The target is UPF0235 protein A3I40_04020 from the Parcubacteria group.

Target sequence: MKISVKVRTGAREEGVEEIDDNSFLVRVKAEPIDDKANKALLRVLARYFQVTPSVIKIIHGRSSKHKLIDVPLDNGQL

Starting nanobody binder, numbered sequentially along the chain: QVQLQESGGGLVQPGGSLRLSCAASGSTSSISNMGWYRQAPGKQRELVAAIIGKSLIRYADSVKGRFTISRDNAKNTVYLQMNSLKPEDTAVYYCTAYDYRTNPLYWGQGTQVTVSS

Structure prediction before any mutation:
Amino acid sequence: MKISVKVRTGAREEGVEEIDDNSFLVRVKAEPIDDKANKALLRVLARYFQVTPSVIKIIHGRSSKHKLIDVPLDNGQL
Amino acid sequence: QVQLQESGGGLVQPGGSLRLSCAASGSTSSISNMGWYRQAPGKQRELVAAIIGKSLIRYADSVKGRFTISRDNAKNTVYLQMNSLKPEDTAVYYCTAYDYRTNPLYWGQGTQVTVSS
Repeated sequence: MKISVKVRTGAREEGVEEIDDNSFLVRVKAEPIDDKANKALLRVLARYFQVTPSVIKIIHGRSSKHKLIDVPLDNGQL
Repeated sequence: QVQLQESGGGLVQPGGSLRLSCAASGSTSSISNMGWYRQAPGKQRELVAAIIGKSLIRYADSVKGRFTISRDNAKNTVYLQMNSLKPEDTAVYYCTAYDYRTNPLYWGQGTQVTVSS
């Protein structure tokens, strides 16, 4: 599943808010634009989607607040 | 703070059914996800099913086609309908809730499900 993510760094609280179908605002405490922010992003998304952080891939926008991310959800439910 | 109360666990024969319920109370206005994990003796806790955000539903492969998760958003209550139960489904089942504003995953106390002749 591919999702659009807007990242807010330096937040007081971390979390994931669904803005629209497959569009999310993610807040992280880490400071902007380095590996720390991206690692925090992956941990926060993993908690939200109930997956292991290592399976989430940033496809596009690694250095941008606007990212395209692949969350490999094996959706066998109907 | 959020409190989770599970109910509906018990002893059932193989092939039988149970319905678990979990009600969230307290500061529930930001709960976006609710779900179920289970832990069998000697095993790690594993995801069973979750409703994530508005409409995304996840199931563990081992329960697909047998279990159905549903949610009543007005009551902040999640349900797990468990059909065609197997001895391998024997575990403590934990309700979970995710608060999107503060990022905690809340856990219930657990309810025992035992599938045995």

All structures and binding outcomes here are computed predictions, and none is measured in an experiment.

## Mutant 1: positions 50, 100 and 105

The binder's Ala50 goes to Phe, Tyr100 to Gly and Leu105 to Met. Ala50 has no lasting contact, Tyr100 lies against the target's Glu17 and hydrogen-bonds through its backbone to Arg27, and Leu105 grazes target Arg47 and Gln50.

The mutant's predicted hold is about as firm as the starting design's, which remains the baseline. In a shifted pose, Gly100 pairs backbones with the target's Val16, while Met105 rests on its Gln50 and Phe50 brushes it. Gains and losses may cancel.

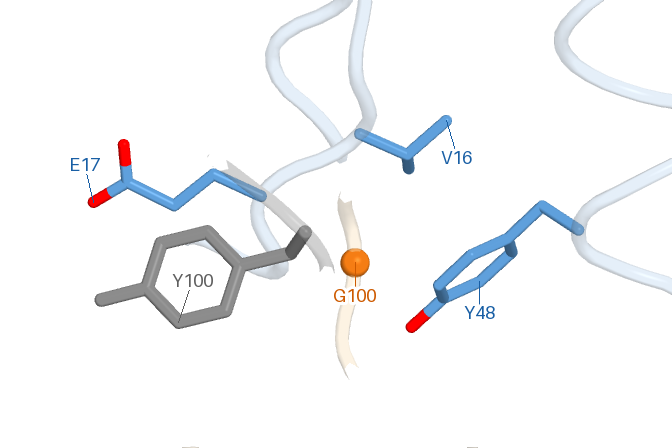
Tyr100 to Gly with target Val16, Glu17 and Tyr48, showing the old side chain in gray, the new residue in orange and the target in blue. These views use one predicted model apiece and draw its polar contacts as dashes; the text counts only contacts that most of the models share.

## Mutant 2: positions 56 and 58

In CDR2, Leu56 goes to Asn and Arg58 to Val. Leu56 packs against the target's Phe49 and Leu73. Arg58 also touches Leu73 and hydrogen-bonds to the target backbone at Phe49 and Gln50.

The modelled interaction suffers, and the baseline stands. Asn56 meets target Met1 and Leu73, and Val58 meets Leu73 and Asn75. Valine's side chain cannot donate hydrogen bonds, a likely cost, although the two replacements are not separated.

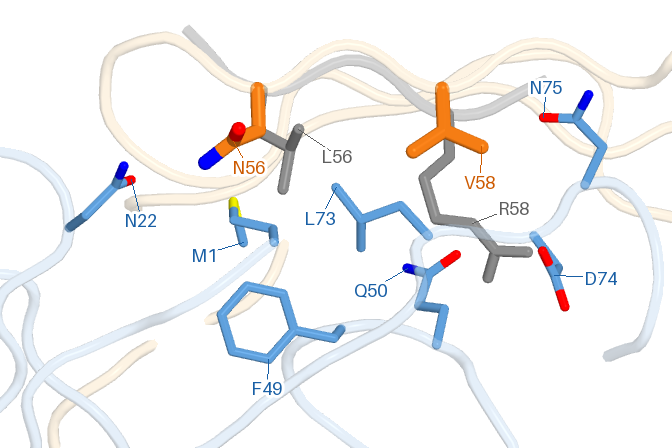
Leu56 to Asn and Arg58 to Val with target Met1, Phe49, Gln50 and Leu73.

## Mutant 3: positions 100 and 104

In CDR3, Tyr100 goes to Arg and Pro104 to Glu. Tyr100 contacts the target's Glu17 and Arg27, while Pro104 only skims its Arg47.

These replacements should make binding tighter, and the mutant becomes the baseline. Arg100 keeps both contacts and adds a salt bridge to Glu17, while Glu104 still just skims Arg47. Charge complementarity may help, but neither replacement can be credited alone.

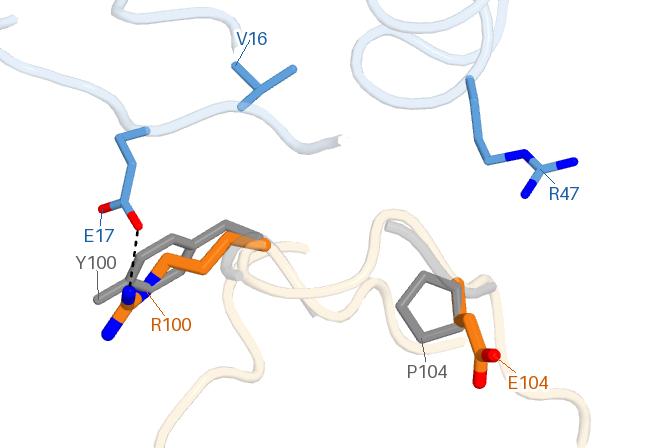
Tyr100 to Arg and Pro104 to Glu with target Val16, Glu17 and Arg47.

## Mutant 4: positions 98 and 101

The binder's Tyr98 goes to Ser and Arg101 to Leu. Tyr98 lies on the target's helical Arg47 and Tyr48 and hydrogen-bonds to the backbone of its Val16. The backbone of Arg101 bonds to target Arg27.

The pair is predicted to weaken binding greatly and is dropped. No reliable complex emerges, so new contacts cannot be read. Serine is probably too small to cover the helix as the ring does, though Leu101 may share the blame.

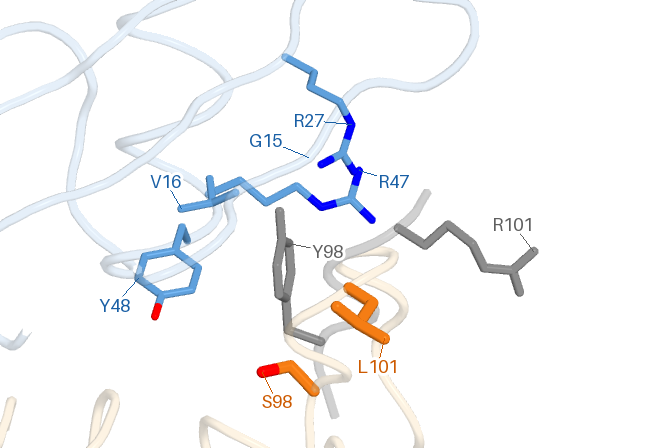
Tyr98 to Ser and Arg101 to Leu with target Val16, Arg27, Arg47 and Tyr48.

## Mutant 5: positions 52 and 103

The binder's Ile52 goes to Pro and Asn103 to Tyr. Ile52 sits against the target's aromatic Tyr48 and Phe49. Asn103 touches target Glu14 and Gly15, and its backbone hydrogen-bonds to Glu14 and Arg47.

Predicted affinity falls far below the baseline, which is kept. The model cannot place this binder with confidence. Proline may distort CDR2, and tyrosine may disturb the close backbone approach at position 103.

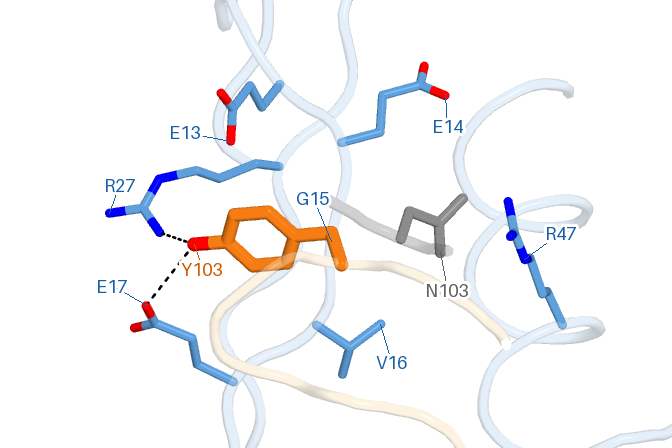
Asn103 to Tyr with target Glu14, Gly15 and Arg47.

## Mutant 6: positions 100 and 105

The binder's Arg100 goes to Met and Leu105 to Asn. Arg100 makes the salt bridge to the target's Glu17 and a backbone bond to Arg27. Leu105 lightly touches target Gln50.

The computed consequence for complex formation is negligible, and the baseline stays. Met100 keeps the Glu17 packing and the Arg27 bond, Asn105 brushes target Arg47, and the backbone of binder Gly53 gains a bond to target Tyr48. The salt bridge thus appears dispensable, unless these changes offset its loss.

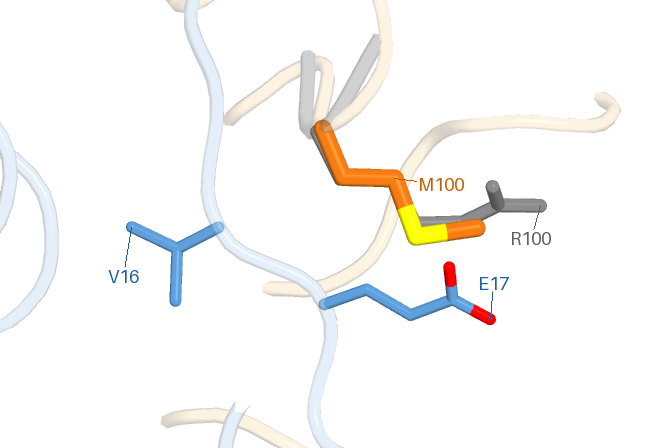
Arg100 to Met with target Val16 and Glu17.

## Mutant 7: positions 55 and 58

The binder's Ser55 goes to Val and Arg58 to Asp. Ser55 has no regular partner. In this baseline, Arg58 bonds to the backbone of the target's Gln50 and leans on Leu73.

The predicted hold is much looser, with no dependable pose, and both replacements are discarded. Short, negative aspartate is probably a poor substitute for a long hydrogen-bond donor facing backbone carbonyls. The part played by Val55 is unknown.

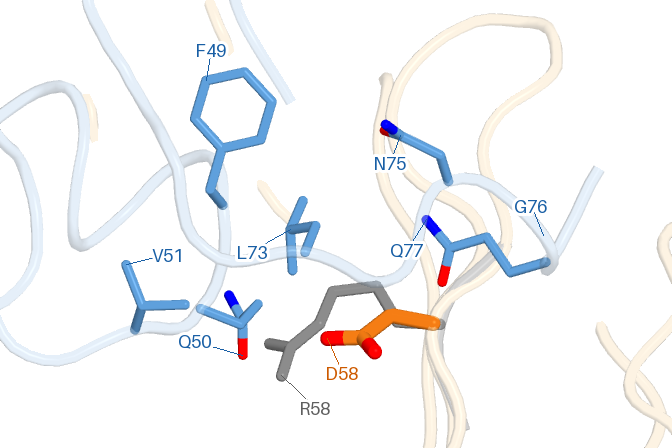
Arg58 to Asp with target Phe49, Gln50 and Leu73.

## Mutant 8: positions 58 and 98

The binder's Arg58 goes to Leu and Tyr98 to Ile. Arg58 engages the target's Gln50 and Leu73, and Tyr98 its Val16, Arg47 and Tyr48.

The modelled interaction suffers badly, leaving the baseline in place. No trustworthy arrangement is found. Both new side chains are purely hydrocarbon, which suggests that nonpolar bulk cannot stand in for the hydrogen bonds and shapes of the originals.

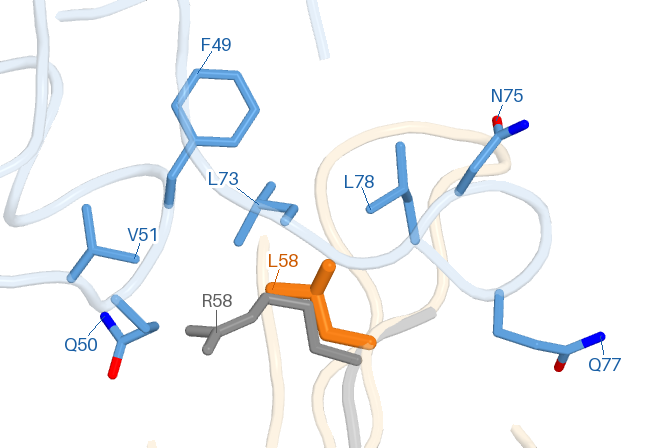
Arg58 to Leu with target Phe49, Gln50 and Leu73.

## Mutant 9: positions 53, 58 and 105

The binder's Gly53 goes to Arg, Arg58 to Trp and Leu105 to Ile. Gly53 grazes the target's Glu18 and Tyr48, Arg58 holds its Gln50 backbone and touches Leu73, and Leu105 skims Gln50.

These replacements should make binding far weaker, and none is kept. The pose moves. Arg53 reaches target Glu18 and Asp21, Trp58 lies on Val51, Pro72 and Leu73, and Ile105 meets Arg47. Meanwhile, the binder's Asn33 and Ile52 stop packing on target Tyr48, and its Tyr37 on Gln50. The added bulk seems to trade central contacts for less useful ones.

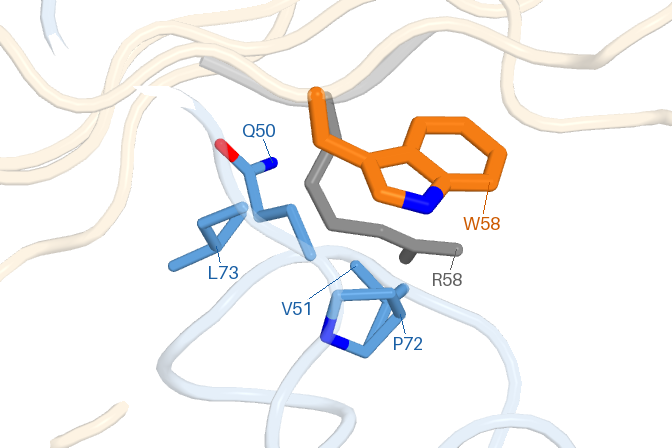
Arg58 to Trp with target Gln50, Val51, Pro72 and Leu73, the old binder overlaid on the new pose.

## Mutant 10: positions 58 and 100

The binder's Arg58 goes to Pro and Arg100 to Asp. The first arginine contacts the target's Gln50 and Leu73, the second its Glu17 and Arg27.

The pair is predicted to weaken binding, so the baseline holds. Pro58 keeps Leu73 but loses the hydrogen bond. Asp100 makes only glancing contacts, and binder Tyr98 loses its bond to target Val16. Repulsion between aspartate and this glutamate-rich stretch of the target may add to the loss at position 58.

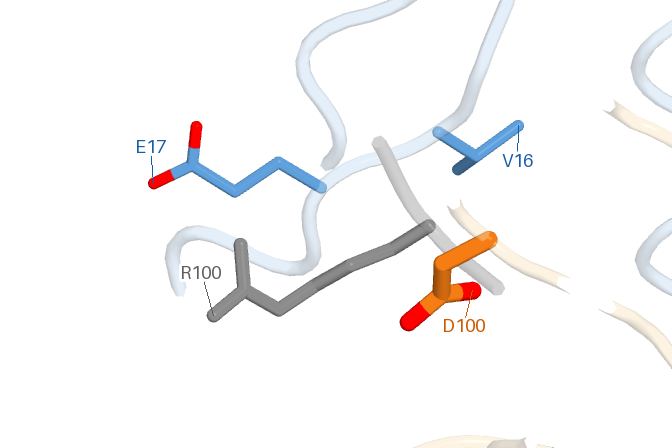
Arg100 to Asp with target Val16 and Glu17.

## Mutant 11: positions 32, 52 and 103

The binder's Ser32 goes to Thr, Ile52 to Leu and Asn103 to Asp. Ser32 brushes the target's Tyr48, Ile52 packs against Tyr48 and Phe49, and Asn103 engages Glu14, Gly15 and Arg47.

Predicted affinity drops steeply, and the baseline is retained. No convincing complex forms in the model. The replacements look conservative, but Asp103 would put a negative charge beside target Glu14, and leucine's different branching may fit the aromatic pair poorly.

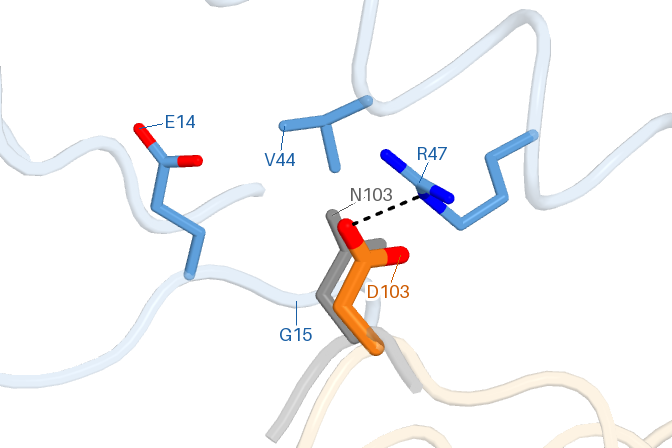
Asn103 to Asp with target Glu14, Gly15 and Arg47.

## Mutant 12: positions 54 and 105

The binder's Lys54 goes to Ser and Leu105 to Met. Lys54 bonds to the target's Glu18 through its backbone, and Leu105 grazes target Gln50.

The computed consequence is a gain in binding, and this mutant becomes the baseline. Ser54 keeps the backbone bond and adds a side-chain bond to Glu18. Met105 remains peripheral, while binder Leu56 loses target Met1 and binder Tyr98 loses its bond to target Val16. A short hydroxyl may suit Glu18 better than flexible lysine does, though a contribution from Met105 is possible.

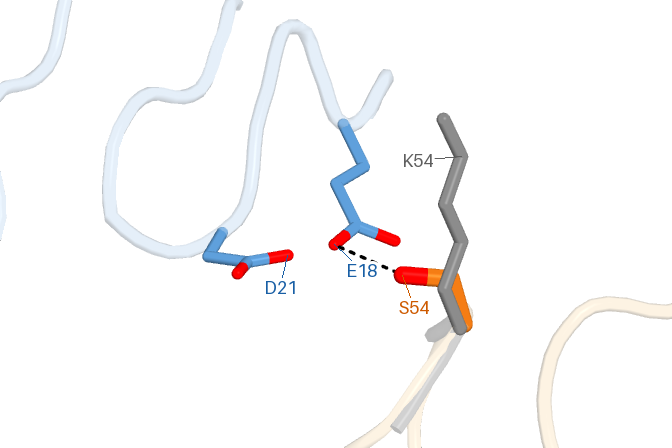
Lys54 to Ser with target Glu18 and Asp21.

## Mutant 13: positions 100 and 103

The binder's Arg100 goes to Phe and Asn103 to Tyr. Arg100 now bonds through its backbone to the target's Val16 and Arg27, besides bridging to Glu17. Asn103 makes backbone bonds to target Glu14 and Arg47 and touches Val44.

The predicted hold is far looser, and the baseline is unchanged. Phe100 retains only packing on Glu17. Tyr103 lies along target Glu13 to Gly15 and bonds to Arg27, but the backbone bonds at binder positions 100, 101 and 103 disappear. Since position 100 has accommodated a ring before, Tyr103 is the likelier cause.

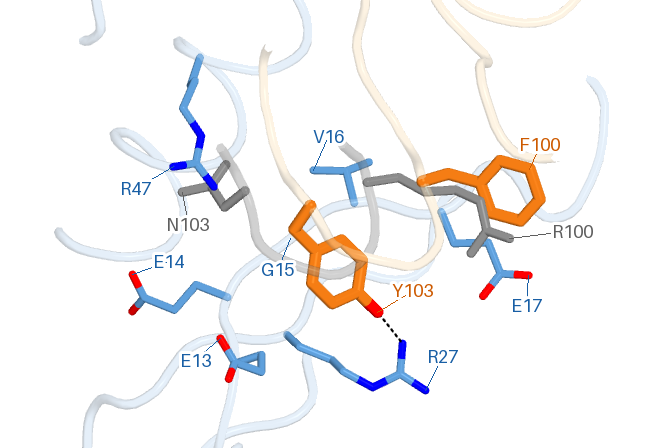
Arg100 to Phe and Asn103 to Tyr with target Glu14, Val16, Glu17 and Arg27.

## Mutant 14: positions 98 and 103

The binder's Tyr98 goes to Met and Asn103 to Gln. Tyr98 covers the target's Arg47 and Tyr48, and Asn103 contacts its Glu14, Val44 and Arg47.

The modelled interaction suffers, and neither replacement is carried forward. Met98 touches target Tyr48 and Gln50. Gln103 bonds to Arg47 but leaves Glu14, and binder Arg100 loses its pairing with target Val16. Even a slightly longer amide may unseat CDR3, although the missing ring could also matter.

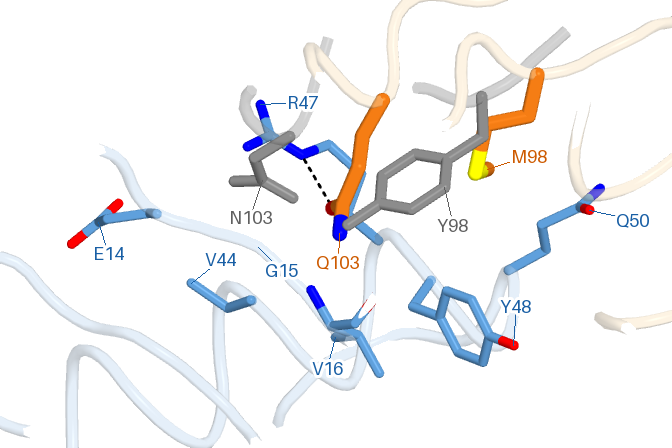
Tyr98 to Met and Asn103 to Gln with target Glu14, Arg47, Tyr48 and Gln50.

## Mutant 15: positions 50, 56 and 100

The binder's Ala50 goes to Phe, Leu56 to Asn and Arg100 to Gly. Ala50 has no steady partner, Leu56 rests on the target's Phe49 and Leu73, and Arg100 engages its Val16, Glu17 and Arg27.

Together these should make binding tighter, and the mutant becomes the baseline. Phe50 packs against target Gln50, and Asn56 touches Met1 and hydrogen-bonds to Asn22. Gly100 gives up Glu17 but keeps both backbone bonds, which seem to matter more than its side chain. Similar replacements bring no predicted gain in mutants 1 and 2, so context probably counts. Asn56's presence here also points toward Val58 as the problem in mutant 2.

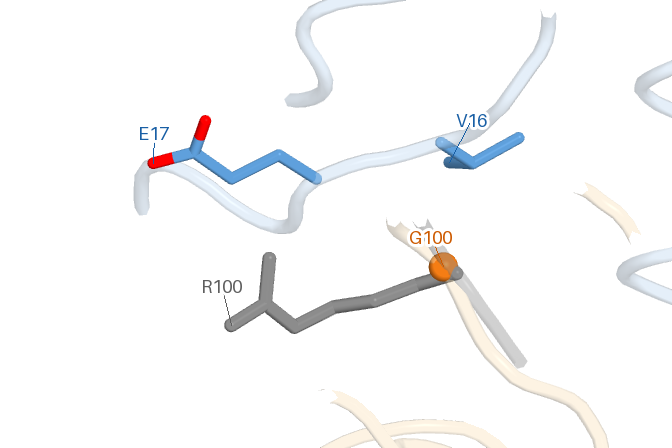
Arg100 to Gly with target Val16 and Glu17.

## Mutant 16: positions 53, 58 and 103

The binder's Gly53 goes to Tyr, Arg58 to Gln and Asn103 to Gln. Gly53 skims the target's Glu18, Tyr48 and Leu78. Arg58 bonds to the target backbone at Phe49 and Gln50, and Asn103 to Glu14 and Arg47.

The trio is predicted to weaken binding severely and is set aside. The model settles on no credible pose. Tyrosine may crowd position 53, and glutamine may be too short at 58 and too long at 103.

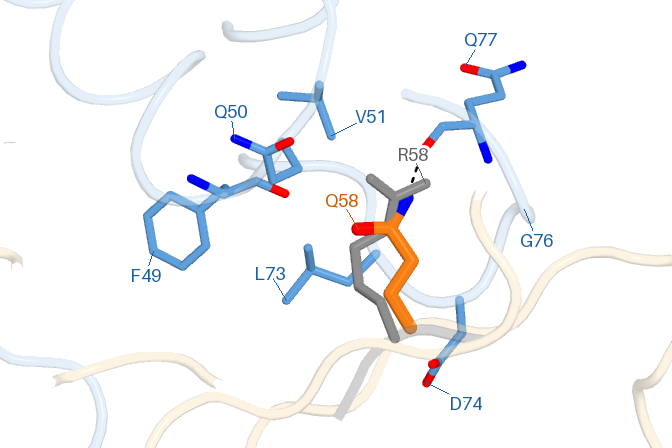
Arg58 to Gln with target Phe49, Gln50 and Leu73.

## What the target wants

The best design is mutant 15, which differs from the start by Phe50, Ser54, Asn56, Gly100, Glu104 and Met105. Its predicted binding is far better than the start's, and its interface is modelled with confidence.

Final sequence: QVQLQESGGGLVQPGGSLRLSCAASGSTSSISNMGWYRQAPGKQRELVAFIIGSSNIRYADSVKGRFTISRDNAKNTVYLQMNSLKPEDTAVYYCTAYDGRTNEMYWGQGTQVTVSS

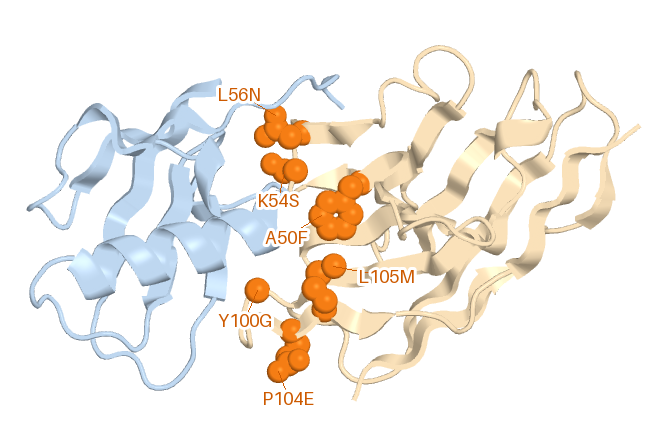
The final complex, with the target in pale blue, the binder in pale orange and side chains that differ from the start as orange spheres.

The predictions favor a binder that surrounds the target's Arg47 to Gln50. The binder's Asn33, hydrophobic Ile52 and aromatic Tyr98 meet target Tyr48, while its Tyr37, Leu47 and Phe50 enclose target Gln50. Binder Arg58 supplies a long hydrogen-bond donor to the backbone there. Small polar side chains at binder positions 54 and 56 suit target Glu18 and Asn22. The binder's Ser55, Ile57 and Lys64 also bond to the target's tail, Asp74 to Leu78.

In CDR3, the predictions favor preserving backbone bonds to target Glu14, Val16, Arg27 and Arg47, with compact, neutral asparagine at binder position 103. Positions 100 and 105 accept varied side chains.

Every mutant that replaces the binder's Arg58, Tyr98 or Asn103 is predicted to bind more weakly, although none tests such a replacement alone. On thinner evidence, the predictions also argue against altering Ile52, adding bulk at position 53, and placing aspartate at 100 or 103 beside the target's glutamates.